# Reading an antibody interface, side chain by side chain

The starting design was an antibody Fv, a heavy chain (HC) paired with a light chain (LC), set against a largely helical site on a tetratricopeptide repeat protein from Phycisphaerae.

Target: MSNASDRLTKLQAMLERQPGDTFTLYAIGLEYKKAGDHERAIEHLDKVIQFDPGYCYAYYQKGQILETVGDIDAAKTVYQAGIASARAKGDAHALSELQGALQMIE

Starting design: VH: EVQLQQSGAELVRPGASVKLSCKASGYTFTSLSMHWVKQTPVHGLEWIGAIDPKDGKTVYNQKFKGKATLTADISSTTAYMELRSLTSEDSAVYFCISHNGPLGLDYWGQGTTLTVSS VL: DIVMTQSPSSLAVSAGEKVTLSCKSSQSVLDSELKENFLAWYQQKPGLSPTLLIYWVDMQFSGVPDRFTGSGSGTDFTLTITSVQAEDLAVYYCKQYNKKHTFGGGTKLEIK

Predicted starting complex, target first:
Amino acid sequence: MSNASDRLTKLQAMLERQPGDTFTLYAIGLEYKKAGDHERAIEHLDKVIQFDPGYCYAYYQKGQILETVGDIDAAKTVYQAGIASARAKGDAHALSELQGALQMIE
Amino acid sequence: EVQLQQSGAELVRPGASVKLSCKASGYTFTSLSMHWVKQTPVHGLEWIGAIDPKDGKTVYNQKFKGKATLTADISSTTAYMELRSLTSEDSAVYFCISHNGPLGLDYWGQGTTLTVSS
Amino acid sequence: DIVMTQSPSSLAVSAGEKVTLSCKSSQSVLDSELKENFLAWYQQKPGLSPTLLIYWVDMQFSGVPDRFTGSGSGTDFTLTITSVQAEDLAVYYCKQYNKKHTFGGGTKLEIK
């Protein structure tokens, strides 16, 4: 079984080969989330959104992290941005997930 | 995001050939390999083979050598699978899949139903 | 060819129960360069295409609910669903993608 830091190193090497690859950035963000490094997790999720504003689950994950650290107002704002992104993209599944997450903290 | 749109259902006679298509969008077509999978109730999911769109190199499951031919057209970002000498055993749902090898990510088309009947 | 064997072939559980699905490979699925097991899990709901749940044994794909977890080592792999929900009605497949691709036979999950 791979250790989490070994996987982060592998993902970072993949990112060096393709610096704007949004799934690799997303995966790195989730590794930092698992490690409890919320600042670096959010940093990478923000890069995902910067490169692809239609990456709906990046908003979802960022909102989840913000809830975990107690910043509920920021979480609401991020979920609302994700809802707008999902509507613009026509992603009904992501829209439902983001709406559900927002409802839980409103 | 990777999107794969497959051609519509086919009803064909035994002995004929058919060419199924898979239109890719949302990524650089030559950056991922294209795979094909057959699904039947009896055998479940069976990997048919793969093509690298960049250079046209293919690898096949031995069971499907001589049955399936995979091609890709970079200019239209479309992959094709031709099935020849059709029999009722070729009746199935066929999926195309964009595959990211190092991560193992799969993006599946919606499937094409092929019915071989006289 | 690497043979993938799934068990059970089917099961039915009540909503809220935990389920564990088994997948065994006939040989190693470890990629020698990355040192990761190239083992994935898929969900196929009735009438739909399979969708990726898990890659690299236990890494969740984007949008996959936390109740789906993968585990395993060597040739023995497991998909666990905690607190099963009605929308989890599906057939679940494992796949190795290290040497060509081979799928398991699937496990049909029904919710009572």

Numbering runs sequentially along each chain and follows no antibody scheme. Binder residues carry HC or LC, and unprefixed residues belong to the target.

CDR-H3 lay against the target's M14 and F23, while CDR-L1 made polar contacts with S2, R7 and K10. CDR-L2 stretched from R7, L11 and M14 across to F23, Y26 and E31.

Every structure and every shift in binding described here was computed, and none was checked by measurement. Each step altered the parent, meaning the best design up to that point.

## 1. HC L105→I

The takeaway for HC L105→I was that predicted binding improved. Leucine and isoleucine both rested against F23 from CDR-H3, and HC E1 picked up a contact with K89. Isoleucine branches closer to the backbone and may have fitted the ring better, though the contacts did not establish this. The change was kept.

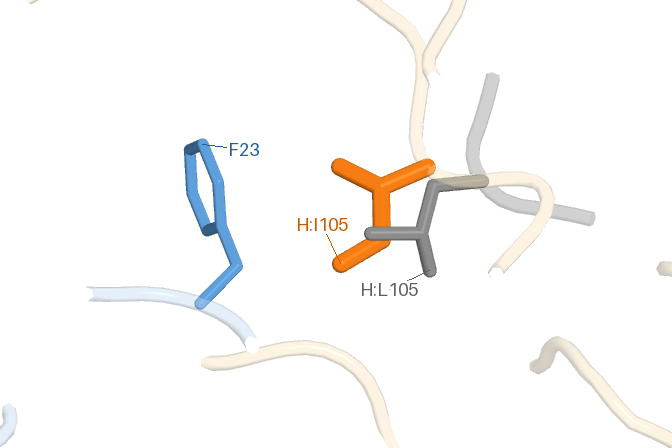
HC L105→I beside target F23, with the old side chain gray, the new one orange and target residues blue. In every panel, a dashed line is a polar contact in that particular model; a bond that most other predictions lack is treated as absent in the text.

## 2. LC Y55→L and LC S62→L

This double variant was built from the parent and was predicted to be the weaker binder. In the framework, LC Y55 had grazed A27, whereas its replacement met F23. In CDR-L2, LC S62 had touched Y26 and hydrogen-bonded to the target's Y55; leucine contacted the target's Y55 and Y57 but could not make that bond.

Elsewhere, LC M59 reached L11, while HC Y107 lost F23 and HC E1 lost K89. Neither change could be blamed alone, and both were dropped.

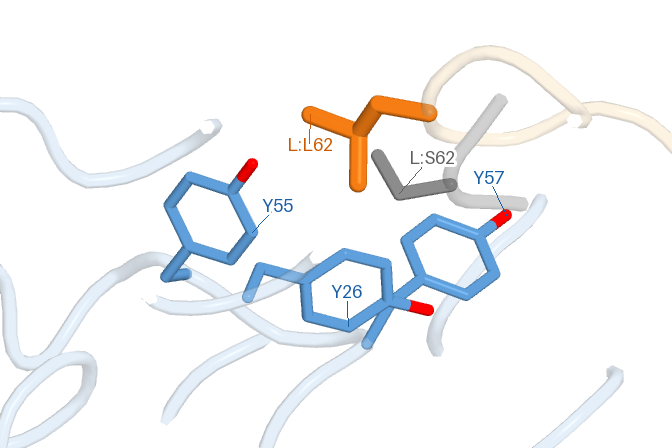
LC S62→L with target Y26, Y55 and Y57.

## 3. HC L103→F

For HC L103→F, we expected weaker binding than the parent's. The CDR-H3 leucine had spanned M14 and F23. Phenylalanine held M14 and reached L11 and T24, but gave up F23. The larger, flatter side chain probably fitted this spot less well despite its new neighbors, so leucine stayed.

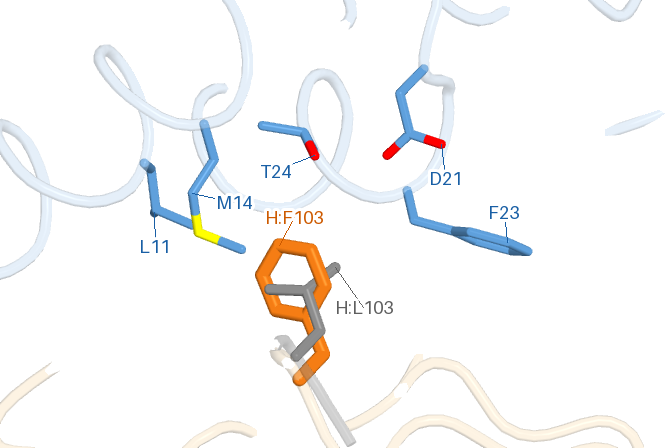
HC L103→F with target L11, M14, D21, F23 and T24.

## 4. LC W56→D

LC W56→D was likely a major setback for binding. The CDR-L2 tryptophan had covered R7, L11 and M14 and shared a backbone hydrogen bond with R7. With aspartate, the complex could not be placed reliably, so no new contacts could be read. A small, charged group was presumably a poor substitute for a broad ring on this largely nonpolar patch. The change was rejected.

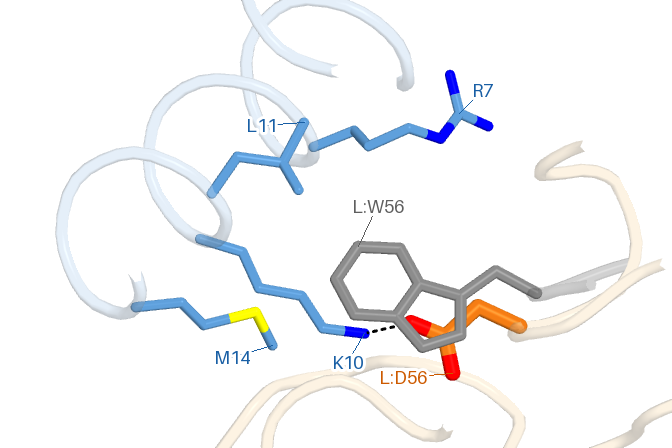
LC W56→D with target R7, K10, L11 and M14.

## 5. LC N37→Y

The lesson of LC N37→Y was that predicted binding held steady. This CDR-L1 asparagine had no consistent partner on the target, and tyrosine only brushed M1. A salt bridge also appeared between LC E33 and R17. The ring apparently buried too little surface to matter, and the parent stood.

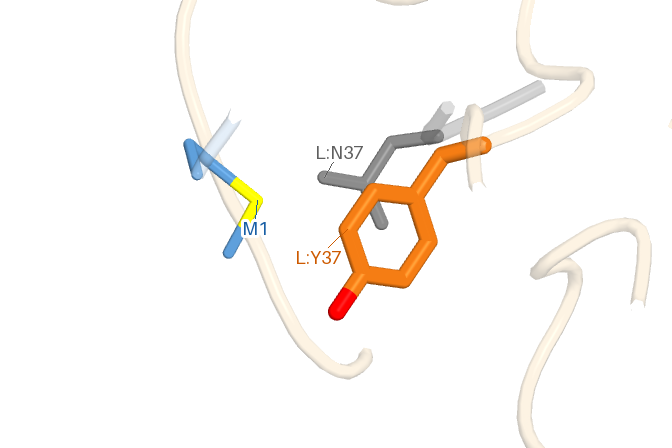
LC N37→Y near target M1.

## 6. LC F61→K

The LC F61→K variant came out neither stronger nor weaker than the parent in the prediction. The CDR-L2 phenylalanine had leaned on F23, whereas lysine found no lasting partner. LC S62 traded its hydrogen bond to the target's Y55 for contact with Y57, and HC E1 lost K89. This particular ring contact seemed dispensable, but with no gain the change was not adopted.

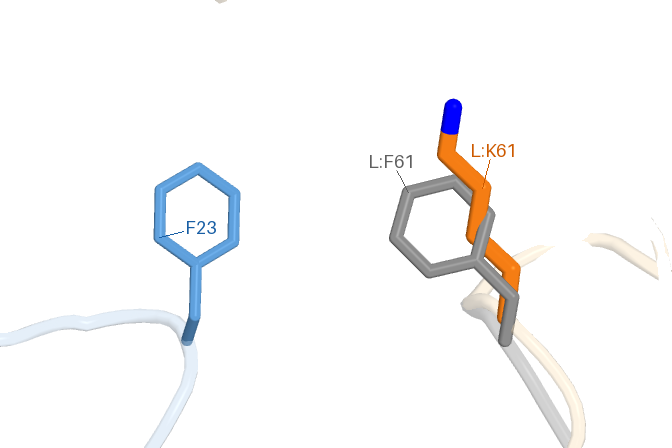
LC F61→K near target F23.

## 7. LC F61→V

With LC F61→V, we expected binding to fall below the parent's. Valine also lost F23, and LC S62 again exchanged its hydrogen bond for contact with Y57. Since lysine had shed the same contacts without penalty, they did not explain the decline. Perhaps a short, branched side chain suited the loop less well than a longer one. LC F61 remained.

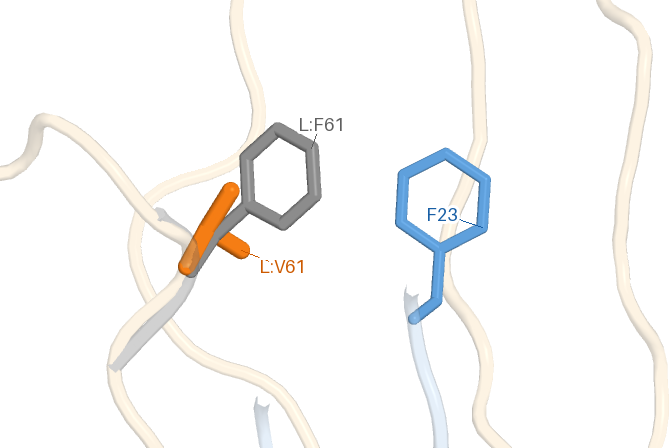
LC F61→V near target F23.

## 8. HC N100→K

HC N100→K was likely an improvement in binding. The CDR-H3 asparagine had only skimmed D21. Lysine formed a salt bridge with D21 and a hydrogen bond with Q18, both in a target loop. Its length and positive charge plausibly turned a near miss into a useful pairing, and this variant became the parent.

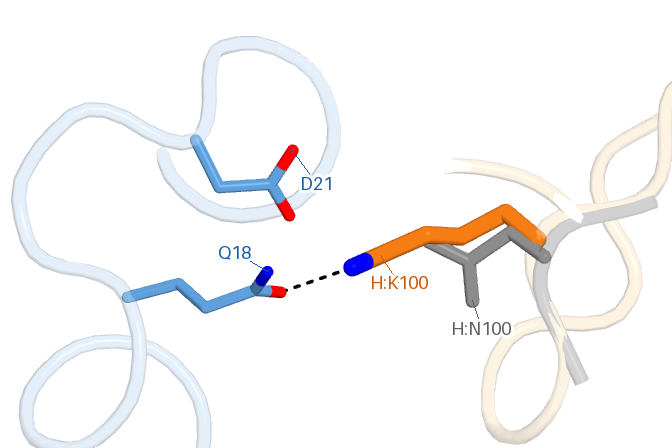
HC N100→K with target Q18 and D21.

## 9. HC G101→I and LC S62→M

The takeaway for HC G101→I with LC S62→M was better predicted binding. Neither glycine nor isoleucine at HC 101 engaged the target consistently. Methionine at LC 62 touched the target's Y26, Y55 and Y57, as serine had in this parent. HC K100 lost its hydrogen bond to Q18, and HC E1 lost a salt bridge to K89.

The contacts therefore did not account for the gain. Methionine may have nestled better among the tyrosines, or isoleucine may have stiffened CDR-H3, but the effects were never separated. Both changes were carried forward.

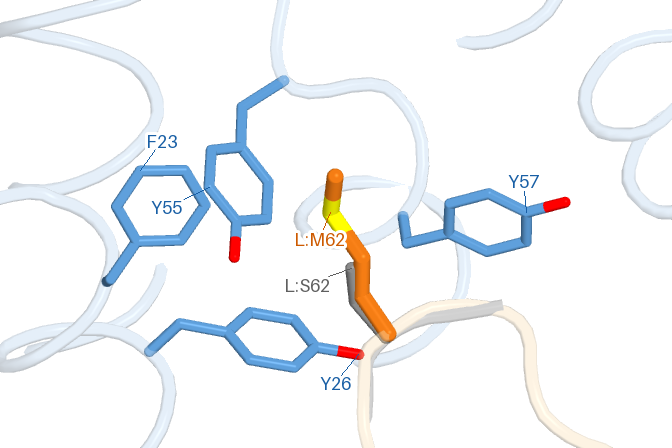
LC S62→M with target F23, Y26, Y55 and Y57.

## 10. LC W56→Q

Built from the new parent, the LC W56→Q variant was predicted to be a far weaker binder. Glutamine retained none of tryptophan's contacts with R7, L11 and M14, and the antibody settled in a different position. A neutral replacement had now fared badly too, suggesting that the loss of the large ring mattered beyond aspartate's charge. Tryptophan stayed.

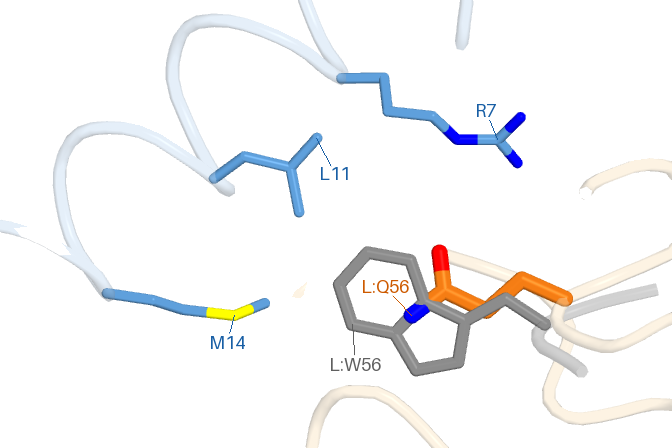
LC W56→Q with target R7, L11 and M14.

## 11. HC Y107→F

For HC Y107→F, we expected stronger binding than the parent's. Both rings lay against F23 from CDR-H3, so the contacts gave no clear reason. Phenylalanine lacks tyrosine's hydroxyl, which may have been a burden in nonpolar surroundings. The change was kept.

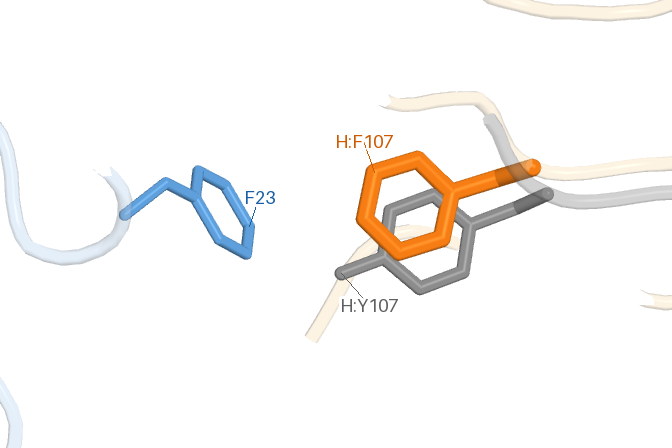
HC Y107→F beside target F23.

## 12. LC E36→G and LC M59→L

Together, LC E36→G and LC M59→L were likely a severe setback for binding. Glycine removed the CDR-L1 glutamate's salt bridges to R7 and K10. In CDR-L2, leucine kept methionine's contact with R7 but exchanged E31 for L11.

The antibody also moved on the target. LC L34 lost its backbone hydrogen bond to K10, HC K100 lost F23, and HC E1 lost K89. New polar links, from HC I101 to Q18, LC E33 to R17 and LC W56 to K10, did not compensate. The missing salt bridges were a plausible cause, but neither change was tested alone. Both were discarded.

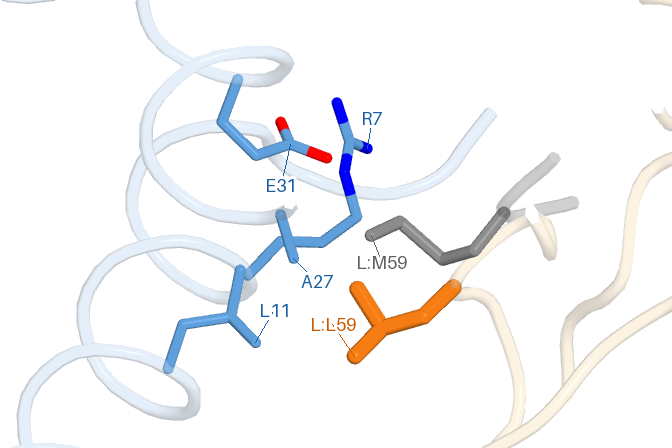
LC M59→L with target R7, L11, A27 and E31.

## 13. LC Q60→M

The upshot of LC Q60→M was essentially unchanged predicted binding. The CDR-L2 glutamine had no regular target contact, and methionine merely grazed L30. The position seemed too peripheral for a more hydrophobic side chain to help, so the parent was retained.

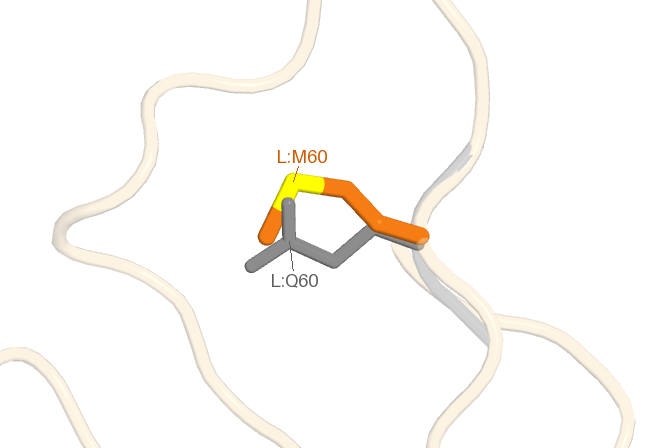
LC Q60→M, with no target residue close enough to be drawn.

## 14. HC L103→I

The HC L103→I variant was modelled as a weaker binder than its parent. Isoleucine kept M14 but lost F23, and HC K100 lost its own contact with that ring. As with phenylalanine, the position no longer bridged the two target residues, which pointed to leucine's shape as the useful feature. The swap that had helped at HC 105 was rejected here.

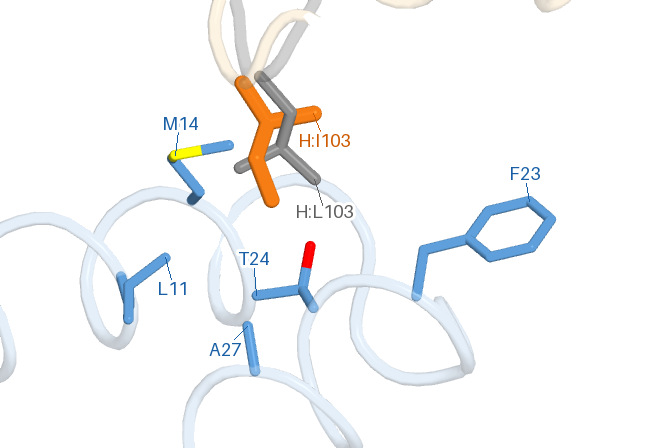
HC L103→I with target L11, M14, F23, T24 and A27.

## 15. HC K100→N

On reverting HC K100→N, we expected weaker binding than the parent's. Lysine had paired with D21 and lain against F23, while asparagine once more only skimmed D21. Lysine had thus been favored even without its bond to Q18, which supported a role for the salt bridge. It was retained.

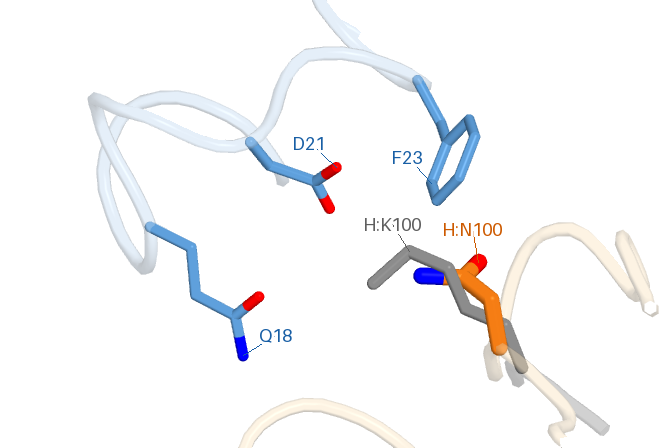
HC K100→N with target Q18, D21 and F23.

## 16. HC F107→E

HC F107→E was likely a setback for binding. Phenylalanine had rested against F23, whereas glutamate made no persistent contact. Taken with the tyrosine comparison, this suggested a preference for a nonpolar ring here. Phenylalanine stayed.

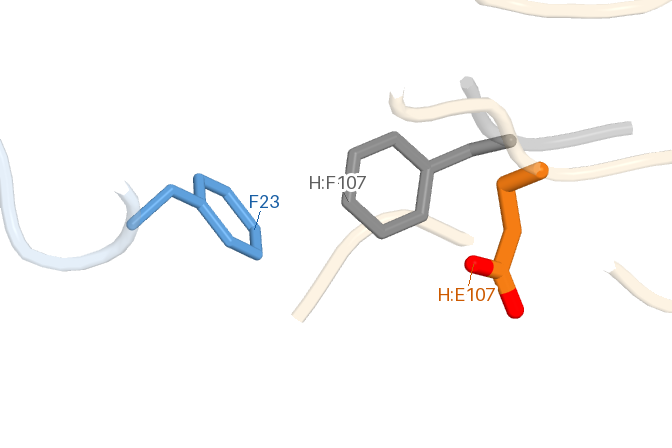
HC F107→E near target F23.

## 17. LC L34→Y

The takeaway for LC L34→Y was that predicted binding held level. This CDR-L1 position kept its backbone hydrogen bond to K10, but the side chain traded contact with K10 for M14 and a hydrogen bond to R17. LC E33 also formed a salt bridge with R17. Exposed polar pairs compete with water, which may be why they brought no net gain. The change was not adopted.

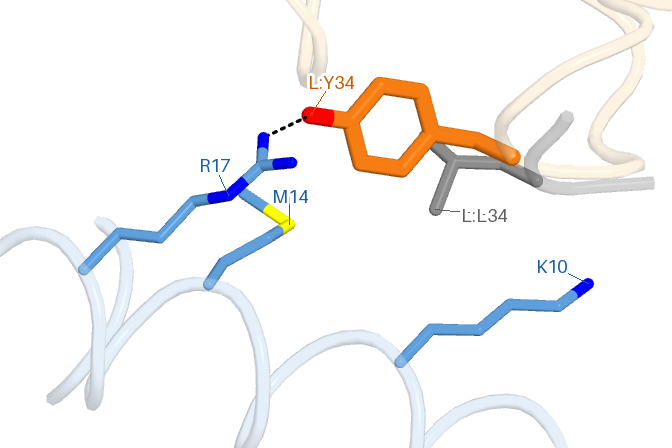
LC L34→Y with target K10, M14 and R17.

## The resulting design

The best design was the one reached in step 11, carrying HC N100→K, HC G101→I, HC L105→I, HC Y107→F and LC S62→M. It was predicted to bind far better than the start, and its interface was modelled with confidence.

Final design: VH: EVQLQQSGAELVRPGASVKLSCKASGYTFTSLSMHWVKQTPVHGLEWIGAIDPKDGKTVYNQKFKGKATLTADISSTTAYMELRSLTSEDSAVYFCISHKIPLGIDFWGQGTTLTVSS VL: DIVMTQSPSSLAVSAGEKVTLSCKSSQSVLDSELKENFLAWYQQKPGLSPTLLIYWVDMQFMGVPDRFTGSGSGTDFTLTITSVQAEDLAVYYCKQYNKKHTFGGGTKLEIK

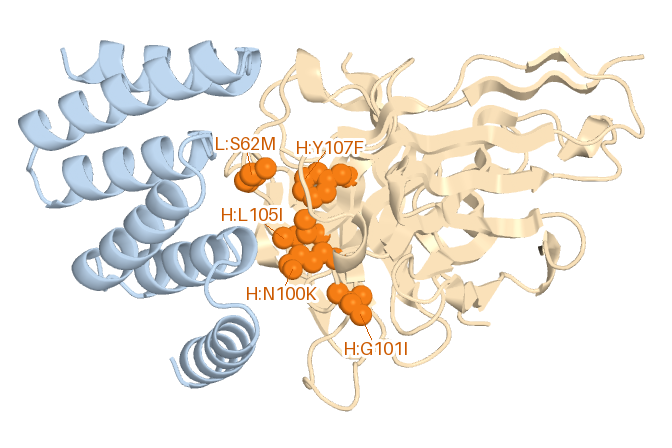
The whole final complex, with the target pale blue, the binder pale orange and side chains that differ from the start as orange spheres.

## What the predictions favored

The predictions favored well-fitted nonpolar side chains around the target's F23 and M14: leucine at HC 103 to span both, with isoleucine at HC 105 and phenylalanine at HC 107 against F23. They strongly favored tryptophan at LC 56, covering R7, L11 and M14.

Complementary charges flanked this core. Lysine at HC 100 was preferred opposite D21. LC E36 paired with R7 and K10, and LC D58 with R7, although neither was tested alone. Methionine at LC 62, among the target's tyrosines, and isoleucine at HC 101 were supported only as a pair.

Larger side chains at LC 34 and LC 37, or methionine at LC 60, offered no predicted benefit. The changes to avoid were small polar replacements for LC W56, glutamate at HC 107, valine at LC 61, the paired changes at LC 55 and 62 or LC 36 and 59, and shapes at HC 103 that let go of F23.